# Shaping a nanobody against LURP-one-related 7

A protein surface that mixes hydrophobic side chains with lysines and arginines poses a chemical problem: a binder must shield the oily groups from water without burying charges that have no partner. Protein LURP-one-related 7, from Arabidopsis thaliana, presented such a site to a nanobody (VHH). All structures and binding outcomes here were computed, and none was measured in an experiment.

Target sequence: MADSETPYHPDPEDLRRIPVDLFASKKLPGLSSGDLGFADSSEHLVFILRKSSSSLKSLLDSSGVPLFSISRLHNGVWELHKGDVEKRKDLVLTVKRTSKRFSKTESEVSFAGESSENLVIKGVPFQKSCTIYSQDSIVAQTSLMYKLRQIYVGRSKFRLTIFPGSIDHSLVVAMVAIFLQG

Starting nanobody: ELQLVESGGGLVQAGGSLTVSCAASGFTFDDYAMGWSRQAPGKERELVAGITSGGSTYYADTVKGRFTISRDNAKNTLYLQMNSLKPEDTAMYYCAADTYFGEYWSDFDYWGQGTQVTVSG

The predicted pose of the binder on its target:
């Protein structure tokens, strides 16, 4: 855990910054049944997605503390609020599908508040494919883990690569979770 | 107890149309990603179409523009409308469901017993 000792002093690689990978899986050490975990390359949990209902989910940190609540409105728009599902606070962003053609879907992320640049998410939700764009730049991208013949349903994973930038990783994970649901 | 029962298969001439259905029971249908796979004799199983709980769809390139997947959550029923059928579409068609954030995963936990579609040239 050497590079983690660091409020504070970026290692030499920070000048060129490299992408961060998170690995999504339904089966990870410390993960409760029914949850989706996002882990680092050592399988240490970083975020947990927990379903409260078909239209309401929580994004939690590795200790199980609620970071955001994710809700789907009747009109199909998704909302992300700070805090617990029971104590929802500020609206952070909304996600709205803007295009659907066969398998391909596009959605727009609108941040609450002023002057925030909207993001675009493109992909194929069913195939766990999505890429988040800020104008011409890629913020994050999913990719499927290579399929080994001994790997079965329910153990399928995908990788989320978050490229260097100003957007908080928990927000990126929340946006991916929303887009892949639908 | 989750159950998936396919119906609507049969013999159809090339260029024709057919709709197959899948009745689902024993679970909250709305929460599941659903899909259709097919397997022709001597070939590997192929995912044909999928639909998330939120309604986003997927189609294999071999059926794009000809097949349409849909779901009726009120009737707990999944559909596959197949148009412009070709002899190559002849296969056993299987309904499938995925339980965990299943709308995110391509591999399915549950399968029906299948319904035969035969397209004669």
């Amino acid at each position: 855990m050497a590079d983690s000792e660091t409020p504070y002093h970026p290692d030499p690689e920070d000048l060129r910054r490299i992408p961060v990978d998170l690995f999504a899986s339904k089966k990870l050490p410390g993960l409760s049944s029914g949850d989706l975990g996002f882990a680092d390359s050592s399988e240490h949990l970083v975020f947990i997605l927990r379903k409260s209902s078909s239209s309401l989910k929580s994004l939690l940190d590795s200790s199980g503390v609620p970071l955001f609540s994710i809700s789907r409105l009747h009109n199909g728009v998704w909302e992300l609020h700070k805090g617990d599902v029971e104590k929802r606070k500020d609206l952070v962003l909304t996600v709205k599908r803007t295009s659907k053609r066969f398998s391909k879907t596009e959605s727009e992320v609108s941040f609450a508040g002023e002057s925030s640049e909207n993001l675009v998410i493109k992909g194929v939700p069913f195939q766990k494919s999505c890429t988040i764009y800020s104008q011409d730049s890629i913020v994050a991208q999913t990719s499927l883990m290579y399929k080994l013949r001994q790997i079965y349903v329910g153990r399928s994973k995908f990788r989320l690569t978050i490229f260097p930038g100003s957007i908080d990783h928990s927000l990126v994970v929340a946006m991916v979770a929303i887009f892949l649901q639908g | 107890e989750l159950q998936l029962v396919e119906s609507g298969g049969g013999l159809v001439q090339a260029g024709g149309s057919l709709t197959v259905s899948c009745a689902a029971s024993g679970f909250t249908f709305d929460d599941y990603a659903m899909g259709w796979s097919r397997q022709a004799p001597g070939k590997e199983r192929e995912l044909v179409a999928g639909i998330t709980s939120g309604g986003s769809t997927y189609y294999a390139d071999t059926v794009k523009g000809r097949f349409t997947i849909s779901r009726d959550n009120a009737k707990n029923t999944l559909y596959l409308q197949m148009n412009s059928l070709k002899p190559e579409d002849t296969a056993m068609y299987y309904c499938a469901a995925d339980t965990y954030f299943g709308e995110y995963w391509s591999d399915f936990d549950y399968w029906g017993q299948g319904t035969q579609v035969t397209v004669s040239g």

Numbering runs sequentially along each chain, without an antibody scheme. Each candidate was made from, and compared with, the best design so far, called the parent. Mutations always refer to the binder, whose binding loops are CDR1, CDR2 and CDR3.

## The middle of CDR3 and its CDR2 neighbours

Against the target, the Thr99Leu + Tyr104Trp + Trp105Ser + Ser106Gly candidate was predicted to perform far better than the starting design, and it became the parent. The start had no reliable placement. Now Leu99 rested against target Gly34 and Trp104 against target Gln127 and Leu144, while Ser105 and Gly106 made no lasting contact. The smaller residues may have let CDR3 settle, but no mutation was tested alone.

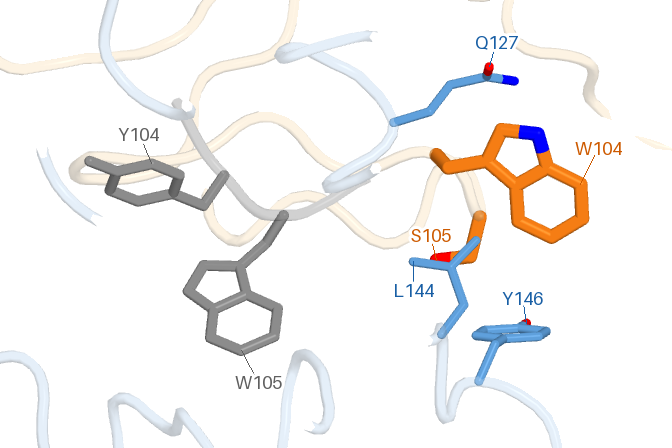
Tyr104Trp and Trp105Ser near target Gln127, Leu144 and Tyr146, with the old binder overlaid on the new pose (old side chains gray, new orange, target blue). In every panel, a dashed line is a polar contact in that particular model; a bond that most other predictions lack is treated as absent in the text.

With Phe101Ile, the modelled complex was less stable, so Phe101 stayed. Its ring had nestled among target Leu36, Lys128, Phe158, Ala177, Leu180 and Gln181. Isoleucine kept Lys128 and Leu180 and added target Phe126, but lost the rest. The smaller, branched side chain probably filled this largely hydrophobic pocket less well.

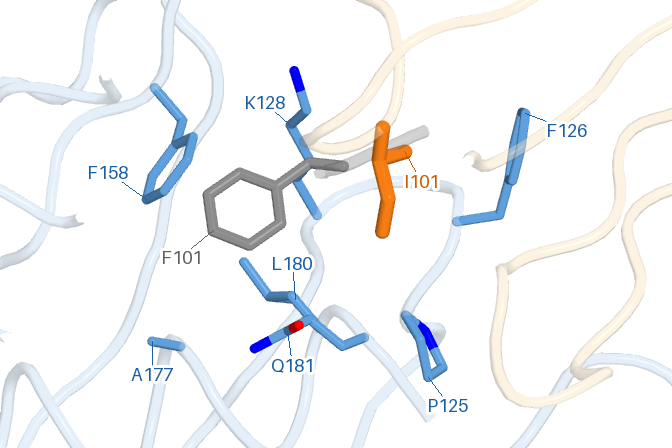
Phe101Ile among target Phe126, Lys128, Phe158, Ala177 and Leu180.

Ile51Phe + Glu103Ile amounted to a large predicted downgrade to binding and was dropped. Ile51 had only grazed target Phe126, whereas Glu103 had formed salt bridges with target Lys128 and Lys157. The candidate could not be placed reliably, perhaps because of lost charge pairing, added bulk in CDR2, or both.

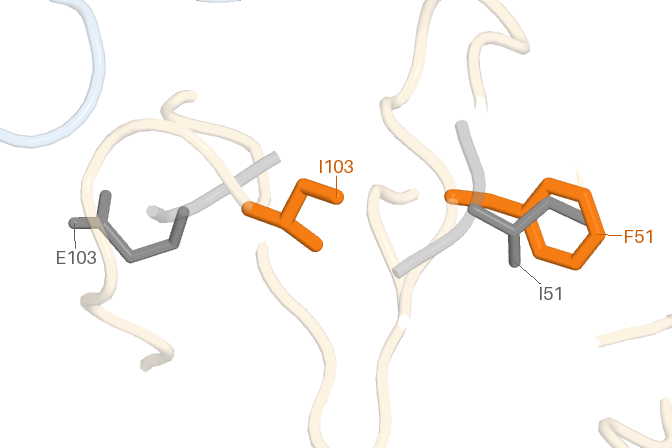
Glu103Ile and Ile51Phe, with the old binder overlaid on the new pose and no target residue close enough to draw.

Given Tyr100Trp + Trp104Leu, the binder was expected to bind better, and both mutations were carried forward. Trp100 kept tyrosine's contacts with target Leu36, Leu49 and Lys57 and its hydrogen bond to the Gly34 backbone, while trading a bond to the Lys51 backbone for contact with Arg50. Leu104 held target Gln127 and exchanged Leu144 for Phe126. The broader ring at 100 may have helped, as may the repacking at 104.

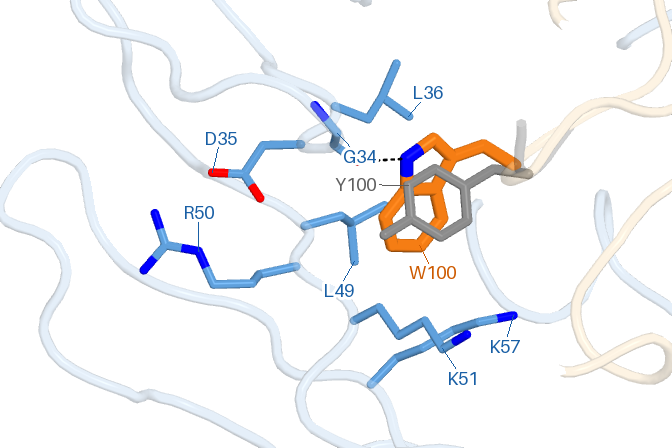
Tyr100Trp beside target Gly34, Leu36, Leu49, Arg50 and Lys57.

## Around CDR2 and the target's C-terminus

With Ala33Ile + Gly50Ile + Ile51Leu + Thr52Trp, the complex was computed to be far less stable, and the parent stood. Thr52 had lain against target Pro125 and Phe126 and hydrogen-bonded to the Gln181 backbone; the other positions had made little or no contact. No dependable arrangement remained, possibly because the larger side chains crowded the interface or the nanobody itself.

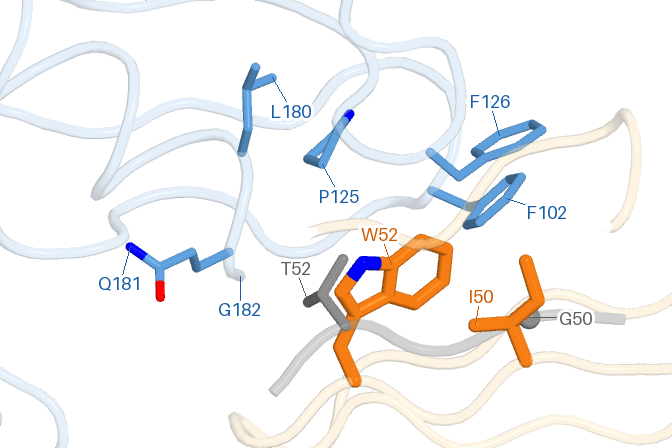
Thr52Trp and Gly50Ile near target Pro125, Phe126 and Gln181.

Gly54Gln + Trp100His + Phe101Leu + Glu103Ser was a large downgrade to predicted binding and was discarded. Gly54 had made backbone hydrogen bonds to target Arg97 and Gln181, Trp100 and Phe101 had both met target Leu36, and Glu103 had paired with target Lys128. The candidate had no trustworthy placement. Backbone freedom, aromatic surface and charge all changed together, so their effects could not be separated.

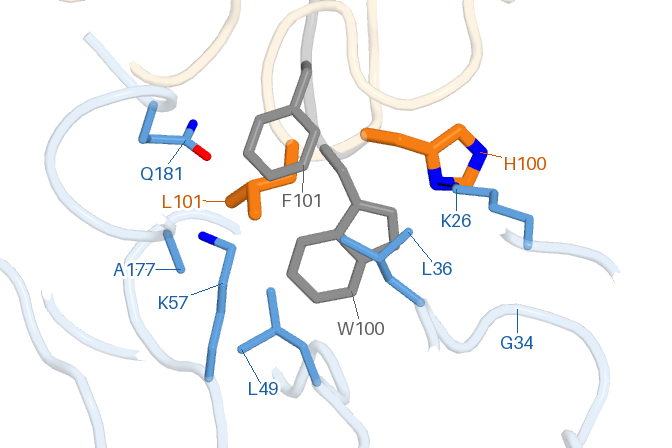
Phe101Leu and Trp100His near target Leu36, Leu49, Lys57 and Ala177.

Given Ser53Glu + Leu99Gln + Leu104Tyr + Asp107Ser, the binder was predicted to bind better and became the parent. Glu53 gave up serine's backbone bond to target Arg72 but gained a salt bridge with Lys57. Gln99 hydrogen-bonded through its backbone to target Lys51, which leucine had simply leaned against. Tyr104 kept target Gln127 but lost Phe126, and Ser107 lost the bridge to target Arg155. The new polar pairings plausibly outweighed these losses.

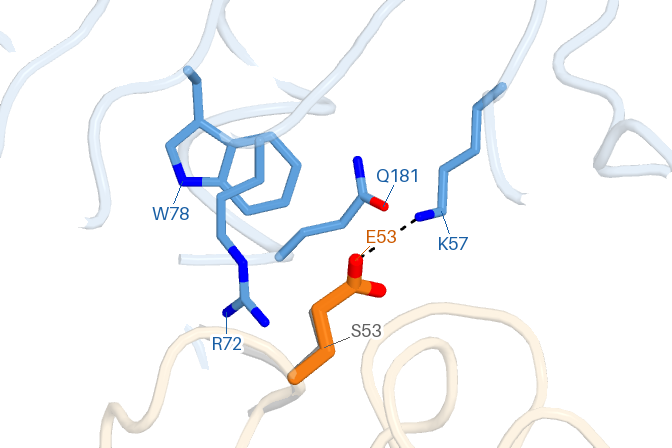
Ser53Glu with target Lys57, Arg72, Trp78 and Gln181.

## CDR1 and the charged rim

Against the target, Phe27Arg + Ser107Asp performed about on par with the parent in the predictions and was not kept. Neither residue at 27 engaged the target steadily. Asp107 regained target Arg155, while binder Asp31 switched its salt bridge from target Lys57 to Lys51. An added charge pair thus brought no evident net gain.

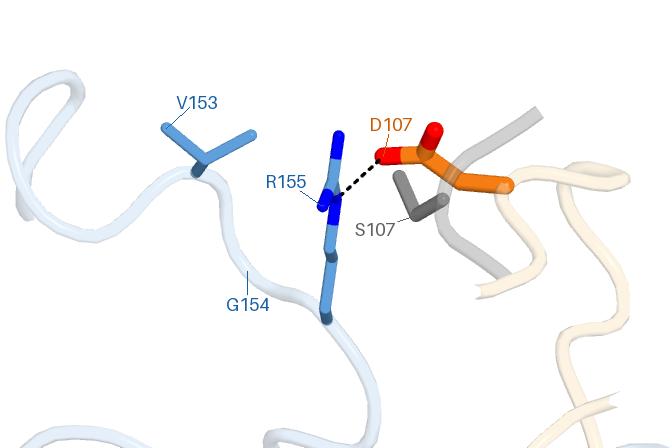
Ser107Asp beside target Val153, Gly154 and Arg155.

Once the binder acquired Asp31Glu + Glu103Tyr, the modelled complex was less stable, so neither mutation was retained. Glu31 kept a backbone bond to target Lys51 but replaced the Lys57 salt bridge with a hydrogen bond to Ser55. Tyr103 lay against target Lys128 instead of pairing with Lys157, and binder Glu53 also lost target Lys57. Poorer charge matching was a likely cause.

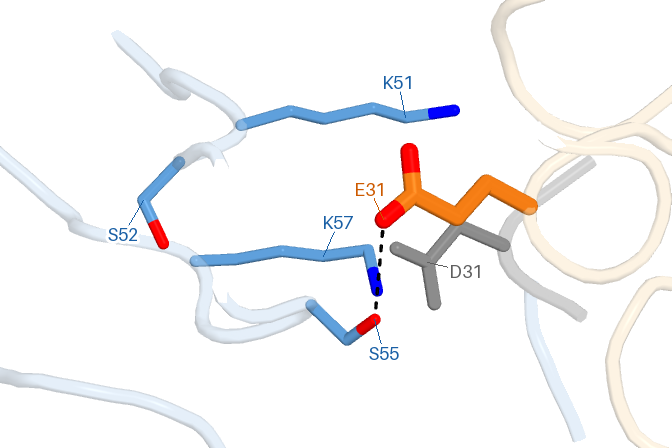
Asp31Glu near target Lys51, Ser52, Ser55 and Lys57.

Asp98Glu + Ser107Asp counted as a slight predicted upgrade to binding and gave the next parent. Glu98 kept the salt bridge to target Lys26 but lost Lys157, and position 107 had no persistent contact before or after. These contacts did not explain the gain. Elsewhere, binder Thr52 recovered target Pro125 and binder Glu103 paired with target Lys128, which may have contributed.

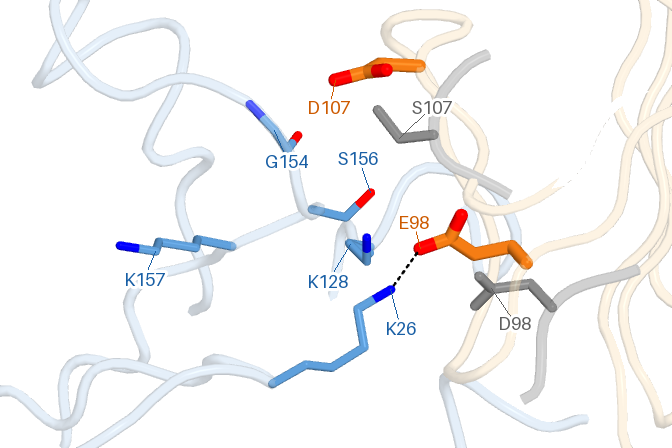
Asp98Glu and Ser107Asp with target Lys26, Lys128 and Lys157.

Given Glu98Asp + Glu103Met, the binder was expected to bind far worse, and the parent remained. Asp98 still paired with target Lys26. Met103 touched target Lys128 and Ser156, but lacked glutamate's salt bridge to Lys128 and backbone bond to Phe126. An uncharged chain probably suited this basic patch poorly.

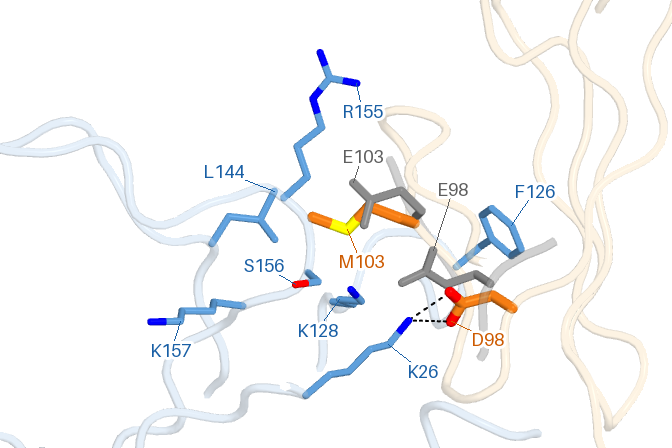
Glu103Met and Glu98Asp near target Lys26, Phe126, Lys128 and Ser156.

Against the target, Glu98Asp + Glu103Tyr was computed to perform worse than the parent and was set aside. Asp98 again held target Lys26. Tyr103 lost the same bonds as methionine, but contacted target Lys26, Lys128 and Ser156 and hydrogen-bonded to Ser156. This candidate differed from the previous one only at 103, so tyrosine's contacts may have partly offset the missing charge.

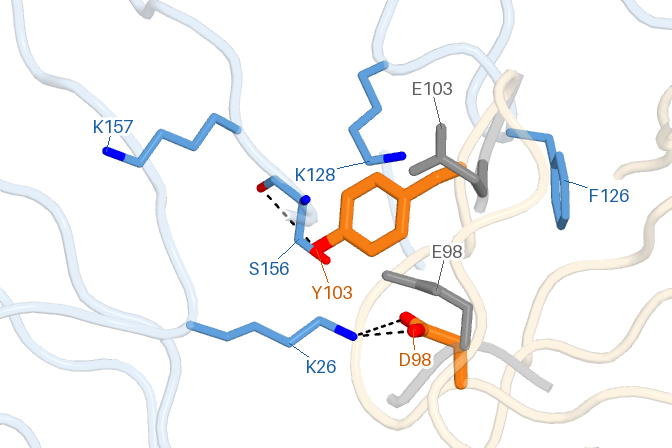
Glu103Tyr and Glu98Asp near target Lys26, Lys128 and Ser156.

## The flanks of CDR3 and the start of CDR1

With Glu98His + Tyr104Leu + Phe108Glu, the predicted complex was far less stable, and the candidate was dropped. His98 left target Lys26 for Phe126, and Leu104 left target Gln127 for Val153 and Gly154. Glu108 lost phenylalanine's contact with target Phe126. Binder Asp31 and Glu53 also both lost target Lys57, suggesting that the disturbance spread beyond CDR3.

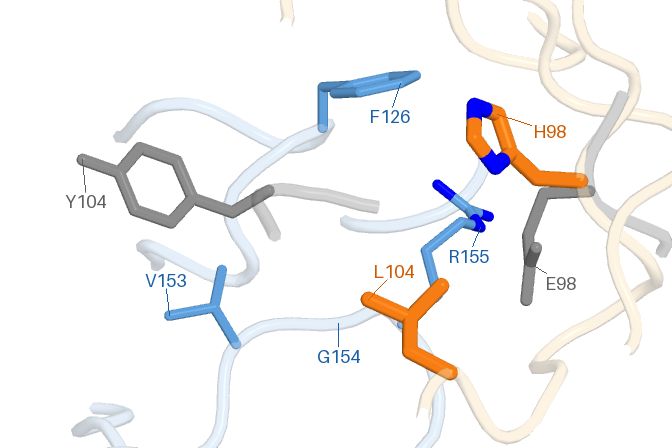
Tyr104Leu and Glu98His near target Phe126, Val153 and Gly154, with the old binder overlaid on the new pose.

Phe27Ser + Thr28Ile + Glu98Asp was a downgrade to modelled binding and was not adopted. Position 27 stayed disengaged, Ile28 newly brushed target Ser53 and Ser55, and Asp98 added target Lys157 to Lys26. The cost may have arisen elsewhere, as binder Asp31 lost target Lys57, binder Thr52 lost target Pro125, and binder Gln99 lost its hydrogen bond to target Gly34.

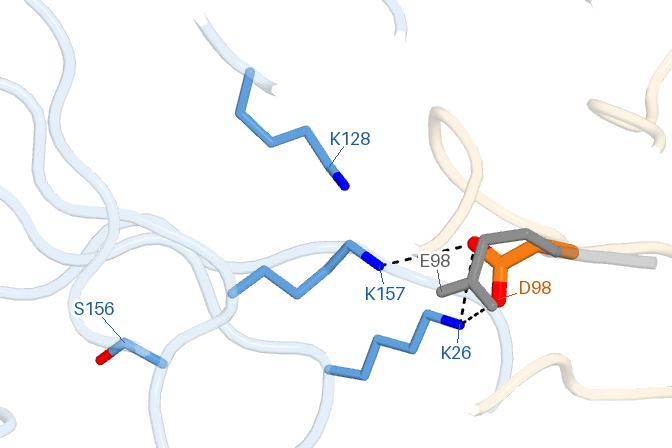
Glu98Asp with target Lys26, Lys128, Ser156 and Lys157.

Given Phe27Arg + Glu98Asp + Phe108Trp, the binder was predicted to bind about as before, and the parent was retained. Arg27, like phenylalanine, found no steady partner. Asp98 preserved the bridge to target Lys26, and Trp108 the contact with target Phe126. Conserving an acid and an aromatic ring apparently preserved their roles.

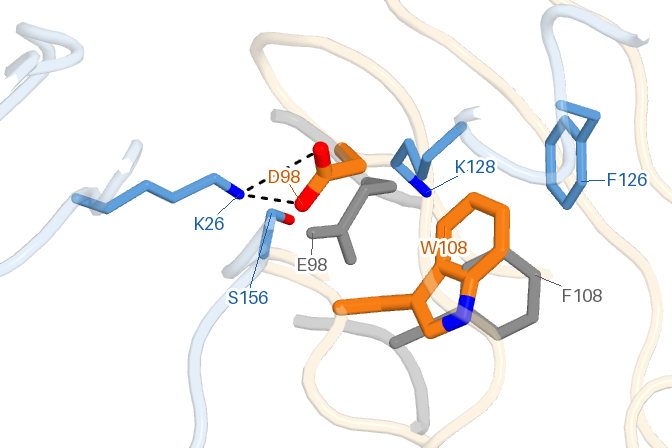
Glu98Asp and Phe108Trp near target Lys26, Phe126 and Lys128.

## The whole interface

The best design overall was the candidate produced by Asp98Glu + Ser107Asp. It had a confidently modelled interface and was predicted to bind far better than the start. Its net changes were Ser53Glu + Asp98Glu + Thr99Gln + Tyr100Trp + Trp105Ser + Ser106Gly, since positions 104 and 107 had reverted.

Final nanobody: ELQLVESGGGLVQAGGSLTVSCAASGFTFDDYAMGWSRQAPGKERELVAGITEGGSTYYADTVKGRFTISRDNAKNTLYLQMNSLKPEDTAMYYCAAEQWFGEYSGDFDYWGQGTQVTVSG

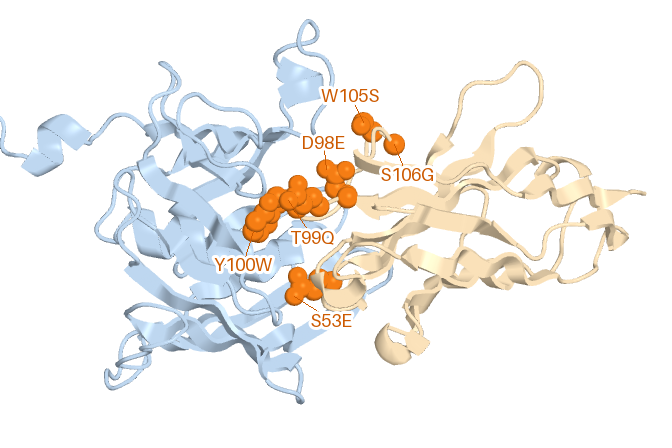
The final complex, with the target pale blue, the binder pale orange and side chains that differ from the start as orange spheres.

The predictions favored an aromatic centre in CDR3: Trp100 against target Leu36, Leu49 and Arg50, and Phe101 in the pocket lined by target Phe158, Ala177 and Leu180. Only Phe101 was tested by a single mutation. Binder Leu47, Thr52, Tyr58 and an aromatic residue at 108 surrounded target Phe126.

Around that centre, they favored acids facing lysines: binder Asp31 and Glu53 at target Lys57, binder Glu98 and Asp109 at target Lys26, and binder Glu103 at target Lys128. Small residues at 105 and 106 accompanied the large early gain. They disfavored combinations that added bulk at binder positions 50 to 52, that put an acid at 108, or that removed the acid at 103, along with the loss of the ring at 101.